# Reshaping a nanobody against yeast YDR262W

The starting design was a nanobody with no settled position on its target, the FAS1 domain-containing protein YDR262W of Saccharomyces cerevisiae. All structures and binding outcomes described here came from computation, and none was measured.

Target: KNVVNLITFKDSNGKLHKRLAPEEIPPRLHNSQVNSYPLGYKGMRDFSRPAVNLDDILGTQQRKQQEFLAELSPLSLESKLSLVNEVQIFASYVRNDVETYNKVSDPNEDLIIIAPTNRAVSQLTLKPWQFPNNIDKLESDGATEKELDTAIQENISKFVRSHIVVYNDDKNSYKKVSPGCTLLQSIDFTESKKSDSETGGDILLKKEGEVYYVASSRDEKFHAVESIENGSNGVILMVDFTLVGP

Starting nanobody: AVQLQASGGGFVQPGGSLRLSCAASGRTFSRYAMGWFRQAPGKEREFVSAISSSGGDTYYADSVKGRFTISRDNSKNTVYLQMNSLRAEDTATYYCAKDLYGSGSYYFDYWGQGTQVTVSS

Co-folded model of the target and the binder:
């Protein structure tokens, strides 16, 4: 297993270097266990887990991603979502889904958040809490308040989780389709799998020139990433569309 | 933009000590891990040591563990490398580097000027 045992660093010329770690490192640990990873490489915690790197995920040349990565912040993605005015509607939905909020706040996670702008969410013909469960129909069919609240929460959770990818360097979270194009699995896709052998994904990421593009795998209509915000536990890709809709 | 200025190199006899400093400009120093690398003539640049943004975690190459100590002072935007028990094979140009990502990534892609360390009898 080449990838699990590799440590990556980039030199001043942009060249990436990979070396074998001296001992296997558990692929996912809670925050309290992050500092124990140095045991797998004598004092070399810095190279035990590479950062989220879109060009590496895409299989493109890595020298050009330096500008994408230059303005890293110690702030978590939860903090970054709260600060980016253009995505505040999406951020409010994230706060309403406890499991997702916990992941976005967790320093031990590495996430890719594809955050729709306020404009993109506002242009939906139904609000995220109204689909795919048809709330109007449930109400007219006599659903109790508890039943409606559950259906609404399921809608919110599905919407939010369709826009977030747990990045996993051992390749469980993405499949390279071709150089410069990768298929990703959102949290919602992963939770909806009927078997562990099911493959594929619901999100496409590609790079053309210096611009990243995102599409739903269902329609392959690519939209440019408008900005990239780096946080301590991942990256936010701001887009002017939603990956799921009514 | 962050500028990194390494200093403190020089000539020293085997068994001697030197302390390297790397001063950074800008207000974001405390947000990033820092590292030291070295390059001898005709050889590839190699990792020496790294320190987390808070200073709570330190890392060393096997060849320097026990002899070198990395530290940082975030109030002075400075990272240090204390080098003890120096050997001829430590002769190299030493570079400090800034991690591009936050804590836990350790991708070093922004380099300062080097400072020469020469260990000879």
């Amino acid at each position: 297993k080449n990838v699990v045992n590799l440590i990556t660093f980039k030199d001043s010329n942009g060249k990436l270097h990979k070396r074998l770690a001296p001992e296997e490192i558990p692929p996912r640990l809670h925050n309290s266990q992050v500092n124990s990873y140095p045991l797998g490489y004598k004092g070399m915690r810095d190279f035990s887990r590479p950062a989220v790197n879109l060009d590496d995920i895409l299989g493109t040349q890595q020298r050009k991603q330096q500008e994408f990565l230059a303005e890293l912040s110690p702030l978590s993605l939860e903090s970054k979502l709260s600060l980016v005015n253009e995505v505040q509607i999406f951020a409010s939905y994230v706060r309403n889904d406890v499991e997702t909020y916990n992941k976005v706040s967790d320093p031990n996670e590495d996430l890719i958040i594809i955050a729709p702008t306020n404009r993109a969410v506002s242009q939906l013909t139904l609000k995220p809490w109204q689909f795919p469960n048809n709330i109007d129909k449930l109400e007219s069919d006599g659903a109790t308040e508890k039943e409606l609240d559950t259906a609404i929460q399921e809608n919110i959770s599905k919407f939010v989780r369709s826009h977030i990818v747990v990045y996993n360097d051992d390749k469980n979270s993405y499949k390279k389709v071709s150089p410069g194009c990768t298929l990703l699995q959102s949290i919602d896709f992963t939770e909806s799998k009927k078997s562990d052998s099911e493959t594929g994904g619901d999100i496409l990421l590609k790079k053309e020139g210096e611009v990243y593009y995102v599409a739903s795998s269902r329609d392959e209509k690519f939209h440019a990433v408008e900005s990239i915000e780096n946080g301590s536990n991942g990256v936010i890709l701001m887009v002017d569309f939603t990956l799921v809709g009514p | 933009a962050v500028q990194l200025q390494a200093s403190g190199g020089g000539f020293v006899q085997p068994g001697g000590s030197l302390r390297l400093s790397c001063a950074a400009s800008g207000r974001t120093f405390s947000r990033y891990a820092m590292g030291w690398f070295r390059q001898a003539p005709g050889k590839e640049r190699e990792f020496v040591s790294a320190i987390s943004s808070s200073g709570g975690d330190t890392y060393y190459a096997d060849s320097v563990k026990g002899r070198f100590t990395i530290s940082r002072d975030n109030s002075k935007n400075t990272v240090y490398l204390q080098m003890n028990s120096l050997r001829a094979e430590d002769t190299a140009t030493y570079y400090c580097a800034k991690d591009l990502y936050g804590s836990g990534s350790y991708y070093f892609d922004y380099w300062g000027q080097g400072t020469q360390v020469t260990v000879s009898s």

Residues are numbered sequentially along each chain, not by an antibody scheme. Each candidate was made by swapping binder residues in the template, the best design up to that point.

## The three CDR loops

The first candidate carried Thr28→Val/Asp57→Ser, and the calculation rated it as poorly as the start. The swaps replaced a hydroxyl with a methyl in CDR1 and removed a negative charge from CDR2. Neither design could be placed reliably on the target, and the template was kept.

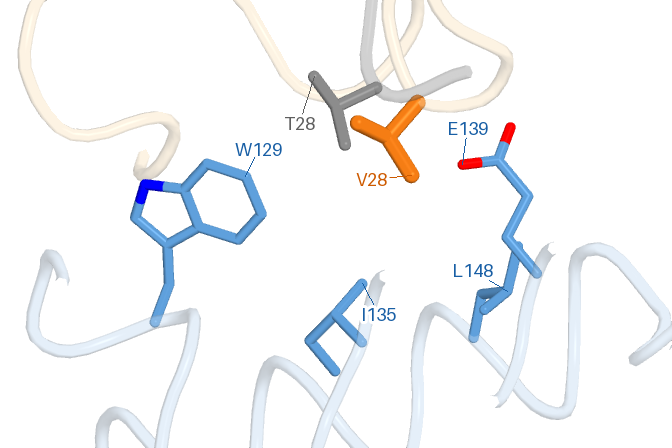
Thr28→Val near target Trp129, Ile135, Glu139 and Leu148, with the old binder overlaid on the new pose, the old side chain gray, the new one orange and target residues blue. In every panel, a dashed line is a polar contact in that particular model; the discussion ignores those that don't recur across predictions.

Asp57→Ser/Tyr101→Trp was neither favored nor disfavored. Tryptophan offered CDR3 a broader aromatic surface, but the binder's position stayed uncertain and no partner for the ring could be identified.

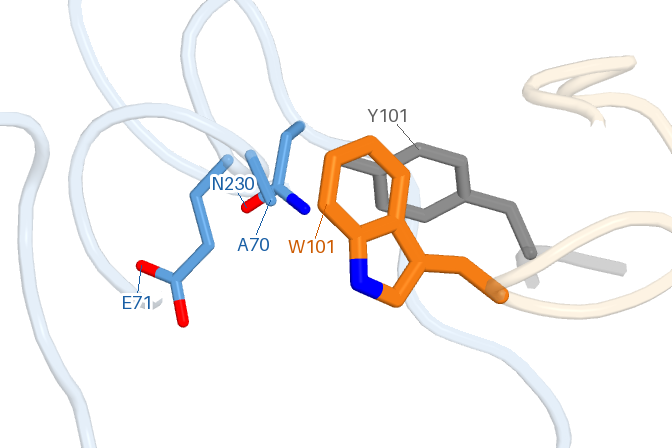
Tyr101→Trp near target Ala70, Glu71 and Asn230, with the old binder overlaid on the new pose.

With Asp57→Ser/Gly104→Ser, the result was again unchanged. Replacing a glycine generally restricts a loop's backbone, but any stiffening of CDR3 produced no defined complex. The starting design remained the template.

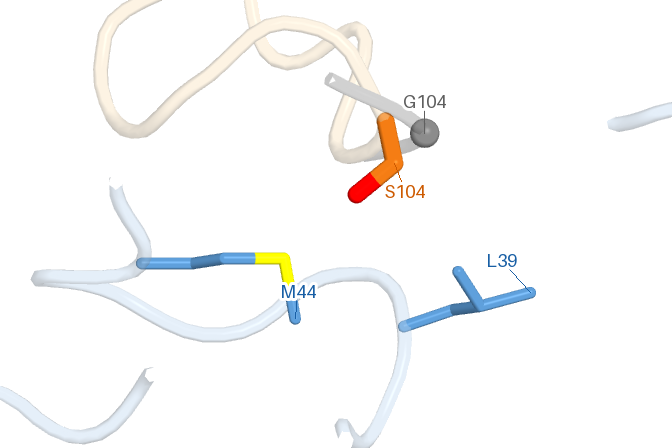
Gly104→Ser near target Leu39 and Met44, with the old binder overlaid on the new pose.

## CDR1 and the flanks of CDR3

Arg31→Val/Leu100→Ile was favored by the calculation and became the template. A long, positive side chain in CDR1 gave way to a small hydrophobic one, and a CDR3 leucine to its β-branched isomer. The binder still lacked a dependable placement, so contacts could not explain the gain.

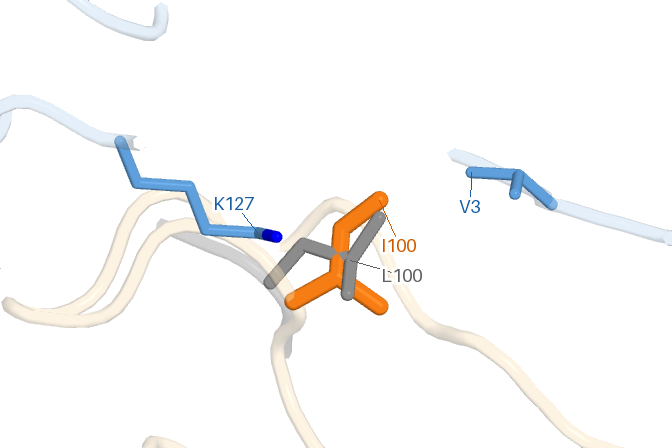
Leu100→Ile near target Val3 and Lys127, with the old binder overlaid on the new pose.

Next came Val31→Arg/Asp57→Ser/Ile100→Thr, which was disfavored. It restored the arginine, neutralized position 57 and made position 100 smaller and more polar. With no trustworthy interface before or after, the loss could not be traced to one swap.

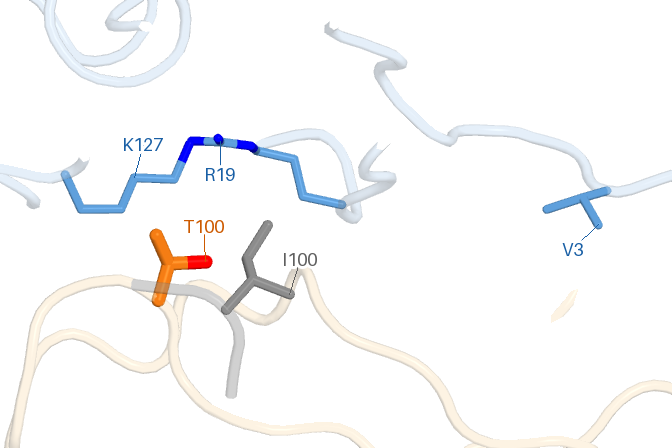
Ile100→Thr near target Val3, Arg19 and Lys127.

Val31→Arg/Asp57→Tyr/Ile100→Leu was also disfavored. This amounted to the starting sequence with a tyrosine at position 57. The added ring neither settled the binder nor made up for undoing the Val31/Ile100 pair.

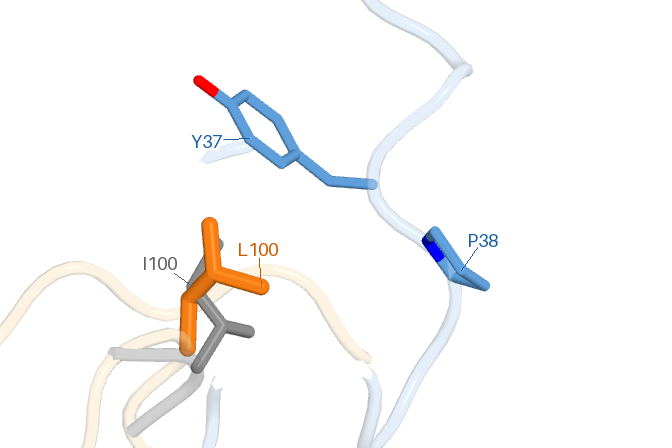
Ile100→Leu near target Tyr37 and Pro38, with the old binder overlaid on the new pose.

The following candidate carried Ser30→Asn/Tyr110→His, and the calculation disfavored it. It put an amide in CDR1 and a smaller, more polar ring at the end of CDR3. There were no reliable contacts to interpret, and the Val31/Ile100 template stood.

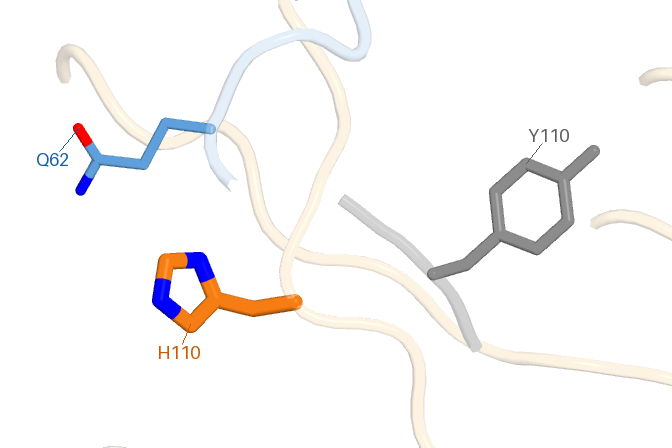
Tyr110→His near target Gln62, with the old binder overlaid on the new pose.

Val31→Arg/Asp57→Ser/Ile100→Glu was favored and became the template. For the first time, the binder took up a well-defined position. Its Arg31 lay against target Trp129 and Ile152, a reminder that arginine's long side chain can cover nonpolar surface. Glu100 rested on target Lys127 and made a backbone hydrogen bond to target Trp129, while Ser57 had no consistent partner.

This candidate differed from the earlier Thr100 candidate only at position 100, which tied the gain to glutamate in this background. An acid beside a lysine was plausibly helpful, although the pair showed no salt bridge.

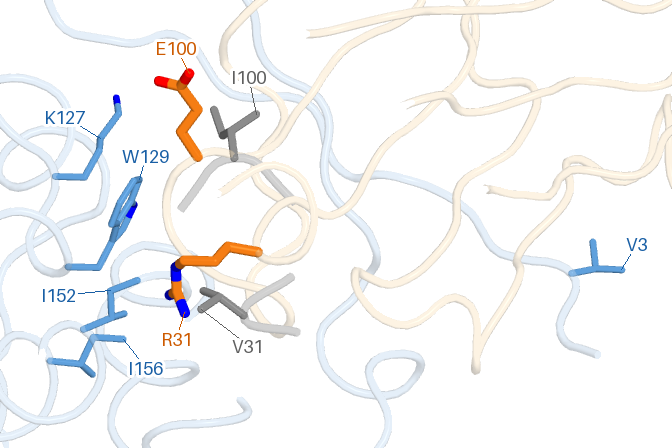
Val31→Arg and Ile100→Glu near target Val3, Lys127, Trp129, Ile152 and Ile156.

## The surface around target Lys127

The single swap Glu100→Ile was strongly disfavored. The defined placement disappeared, and with it the contacts to target Lys127 and Trp129. Isoleucine has the same backbone groups as glutamate, so the fault presumably lay in its side chain, either its lack of polarity or its branching close to the backbone.

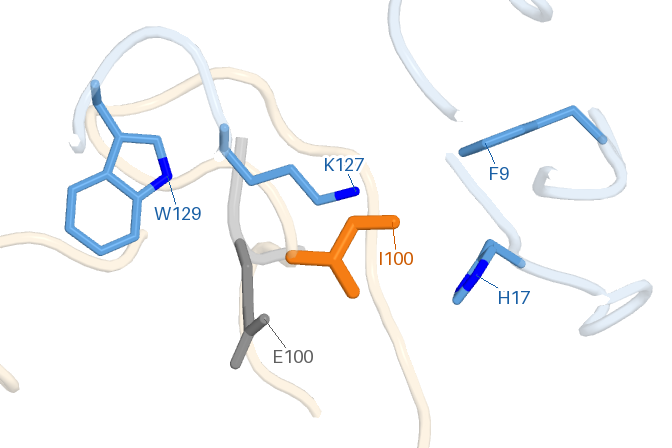
Glu100→Ile near target Phe9, His17, Lys127 and Trp129.

Arg31→Leu/Thr58→Glu/Tyr101→Gln/Phe108→Tyr was disfavored by a wide margin and left the binder's position unresolved. In the template, Tyr101 had nestled among target Ile89, Val121, Lys127 and Pro128, with a backbone hydrogen bond to target Tyr93. Arg31 had covered target Trp129 and Ile152, Phe108 had met target Leu6, and Thr58 in CDR2 had made no lasting contact. Removing the Tyr101 ring from its largely nonpolar site was a likely cost, but the four swaps could not be separated.

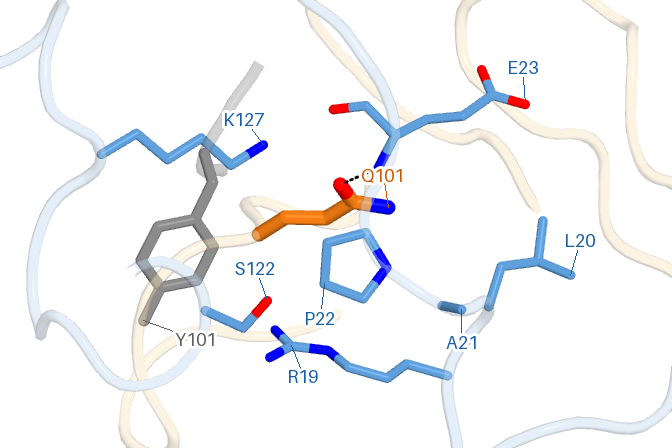
Tyr101→Gln near target Arg19, Leu20, Glu23, Ser122 and Lys127.

Ala33→Gly/Glu100→Leu came next, and the calculation strongly disfavored it. No clear complex remained. Ala33 in CDR1 had no regular target partner, though glycine may have loosened that loop. The result also fitted the isoleucine case, since an aliphatic side chain had again displaced the glutamate beside target Lys127.

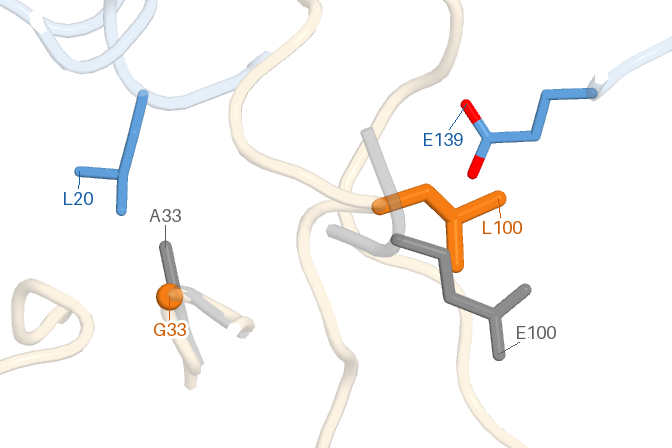
Ala33→Gly and Glu100→Leu with target Leu20 and Glu139, the old binder overlaid on the new pose.

Glu100→Gln, made alone, was strongly disfavored as well. Glutamine keeps nearly the size and shape of glutamate but drops the charge, and the placement against target Lys127 and Trp129 was lost. This suggested that the Glu100 template, which remained in use, depended on that negative charge.

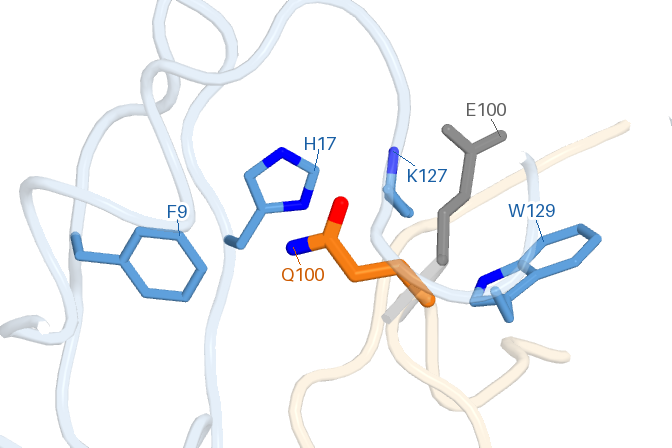
Glu100→Gln near target Phe9, His17, Lys127 and Trp129.

## CDR1 and CDR3 along the target helices

Thr28→Ile/Tyr32→Phe/Glu100→Tyr/Gly102→Ala/Gly104→Asp was strongly favored by the calculation, and all five swaps passed into the template. In CDR1, where Thr28 had lacked a stable contact, Ile28 leaned on target Leu148 and Ile152 and made a backbone hydrogen bond to target Glu145. Phe32 sat against target Trp129, which Tyr32 had only grazed. In CDR3, Ala102 reached the same tryptophan, whereas glycine had made no consistent contact.

Tyr100 kept both of glutamate's interactions, with target Lys127 and Trp129. Asp104, like the glycine before it, only brushed target Ser92 and Arg95. Elsewhere, binder Asp109 lost its salt bridge to target Lys127.

The added nonpolar contact probably outweighed that loss, though no single swap could be credited. A charge at position 100 was evidently dispensable in this background, perhaps because an aromatic ring can lie along the methylene groups of a lysine.

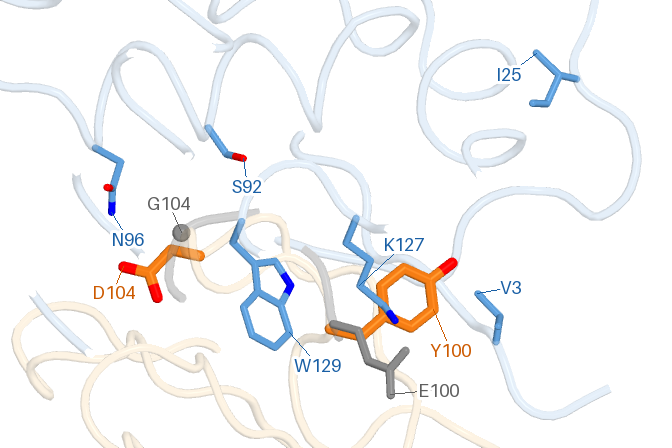
Glu100→Tyr and Gly104→Asp near target Val3, Ile25, Ser92, Asn96, Lys127 and Trp129.

Ser105→Tyr/Asp109→Ile was heavily disfavored. In the template's CDR3, Ser105 had made a backbone hydrogen bond to target Gln88, and Asp109 had rested against target Val3. After the swaps, the binder could no longer be located with confidence. Tyrosine may have been too bulky, or isoleucine may have altered the loop's shape, but neither was tested alone.

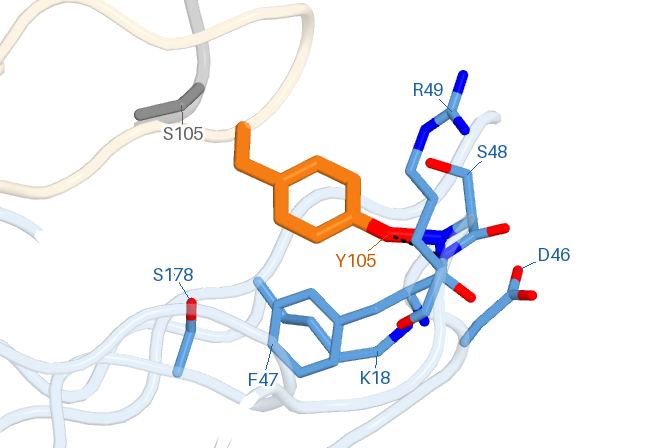
Ser105→Tyr near target Lys18, Asp46, Phe47 and Arg49, with the old binder overlaid on the new pose.

Another candidate combined Phe32→Tyr/Tyr100→Asp/Asp104→Asn and was strongly disfavored, losing its defined placement. It returned a hydroxyl to the ring beside target Trp129, shortened the side chain on target Lys127 and neutralized the lightly engaged position 104. Any of these could have contributed, but an acid at position 100 was not enough to preserve the modelled complex.

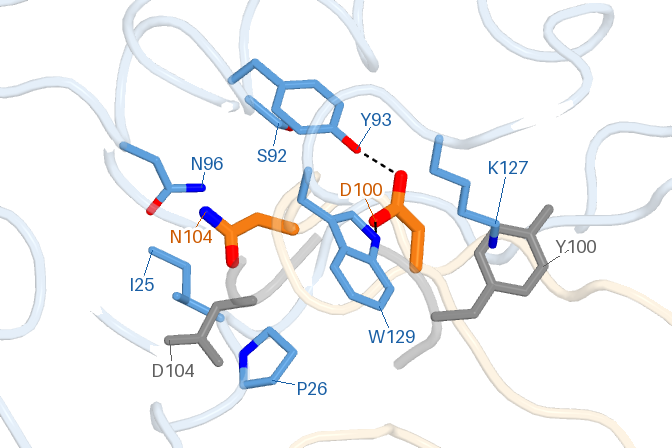
Tyr100→Asp and Asp104→Asn near target Ser92, Tyr93, Asn96, Lys127 and Trp129.

## The whole interface

The best design was the five-swap candidate, which the calculation favored far above the start and placed confidently on the target. Its full set of changes from the start was Thr28→Ile/Tyr32→Phe/Asp57→Ser/Leu100→Tyr/Gly102→Ala/Gly104→Asp.

Final nanobody: AVQLQASGGGFVQPGGSLRLSCAASGRIFSRFAMGWFRQAPGKEREFVSAISSSGGSTYYADSVKGRFTISRDNSKNTVYLQMNSLRAEDTATYYCAKDYYASDSYYFDYWGQGTQVTVSS

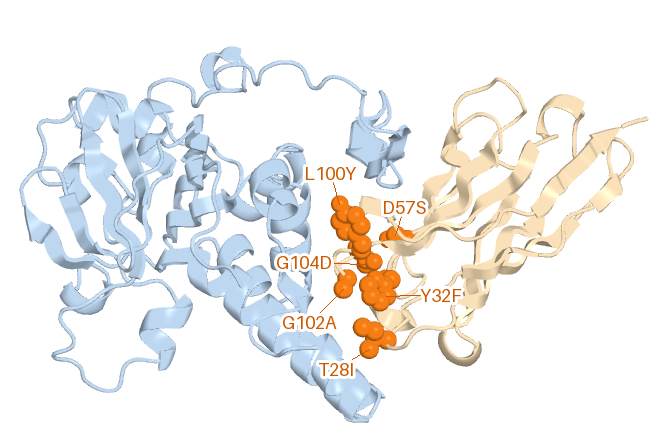
The final complex, with the target pale blue, the binder pale orange and side chains that differ from the start as orange spheres.

The predictions favored a binder that covered target Trp129, Leu148 and Ile152 with nonpolar groups: an aliphatic side chain at 28, a phenyl ring at 32 and a methyl at 102. Positive CDR1 residues complemented the nearby acids, with salt bridges from Arg27 to target Glu145 and from Arg31 to target Asp149. Arg31 also hydrogen-bonded to target Asn96 and Gln153.

In CDR3, the favored design relied on aromatic rings and small polar residues. Tyr100 lay on target Lys127, Tyr101 occupied the site around target Ile89 and Val121, and Tyr107 hydrogen-bonded to target Asn5 and Asn118. Ser103 and Ser105 bonded to target Ser92 and Gln88. Tyr106 and Phe108 paired backbone to backbone with the target strand at Leu6 and Val4, which framework Phe37, Phe47 and Trp111 also covered. Many of these residues were never varied, so their roles rested on modelled contacts alone.

At position 100, the predictions favored glutamate or, with its accompanying swaps, tyrosine. They argued most directly against replacing that glutamate with isoleucine or glutamine. On the weaker evidence of combined swaps, they also argued against leucine, threonine or aspartate there, against removing the ring at 101, and against pairing a bulky residue at 105 with a hydrophobic one at 109.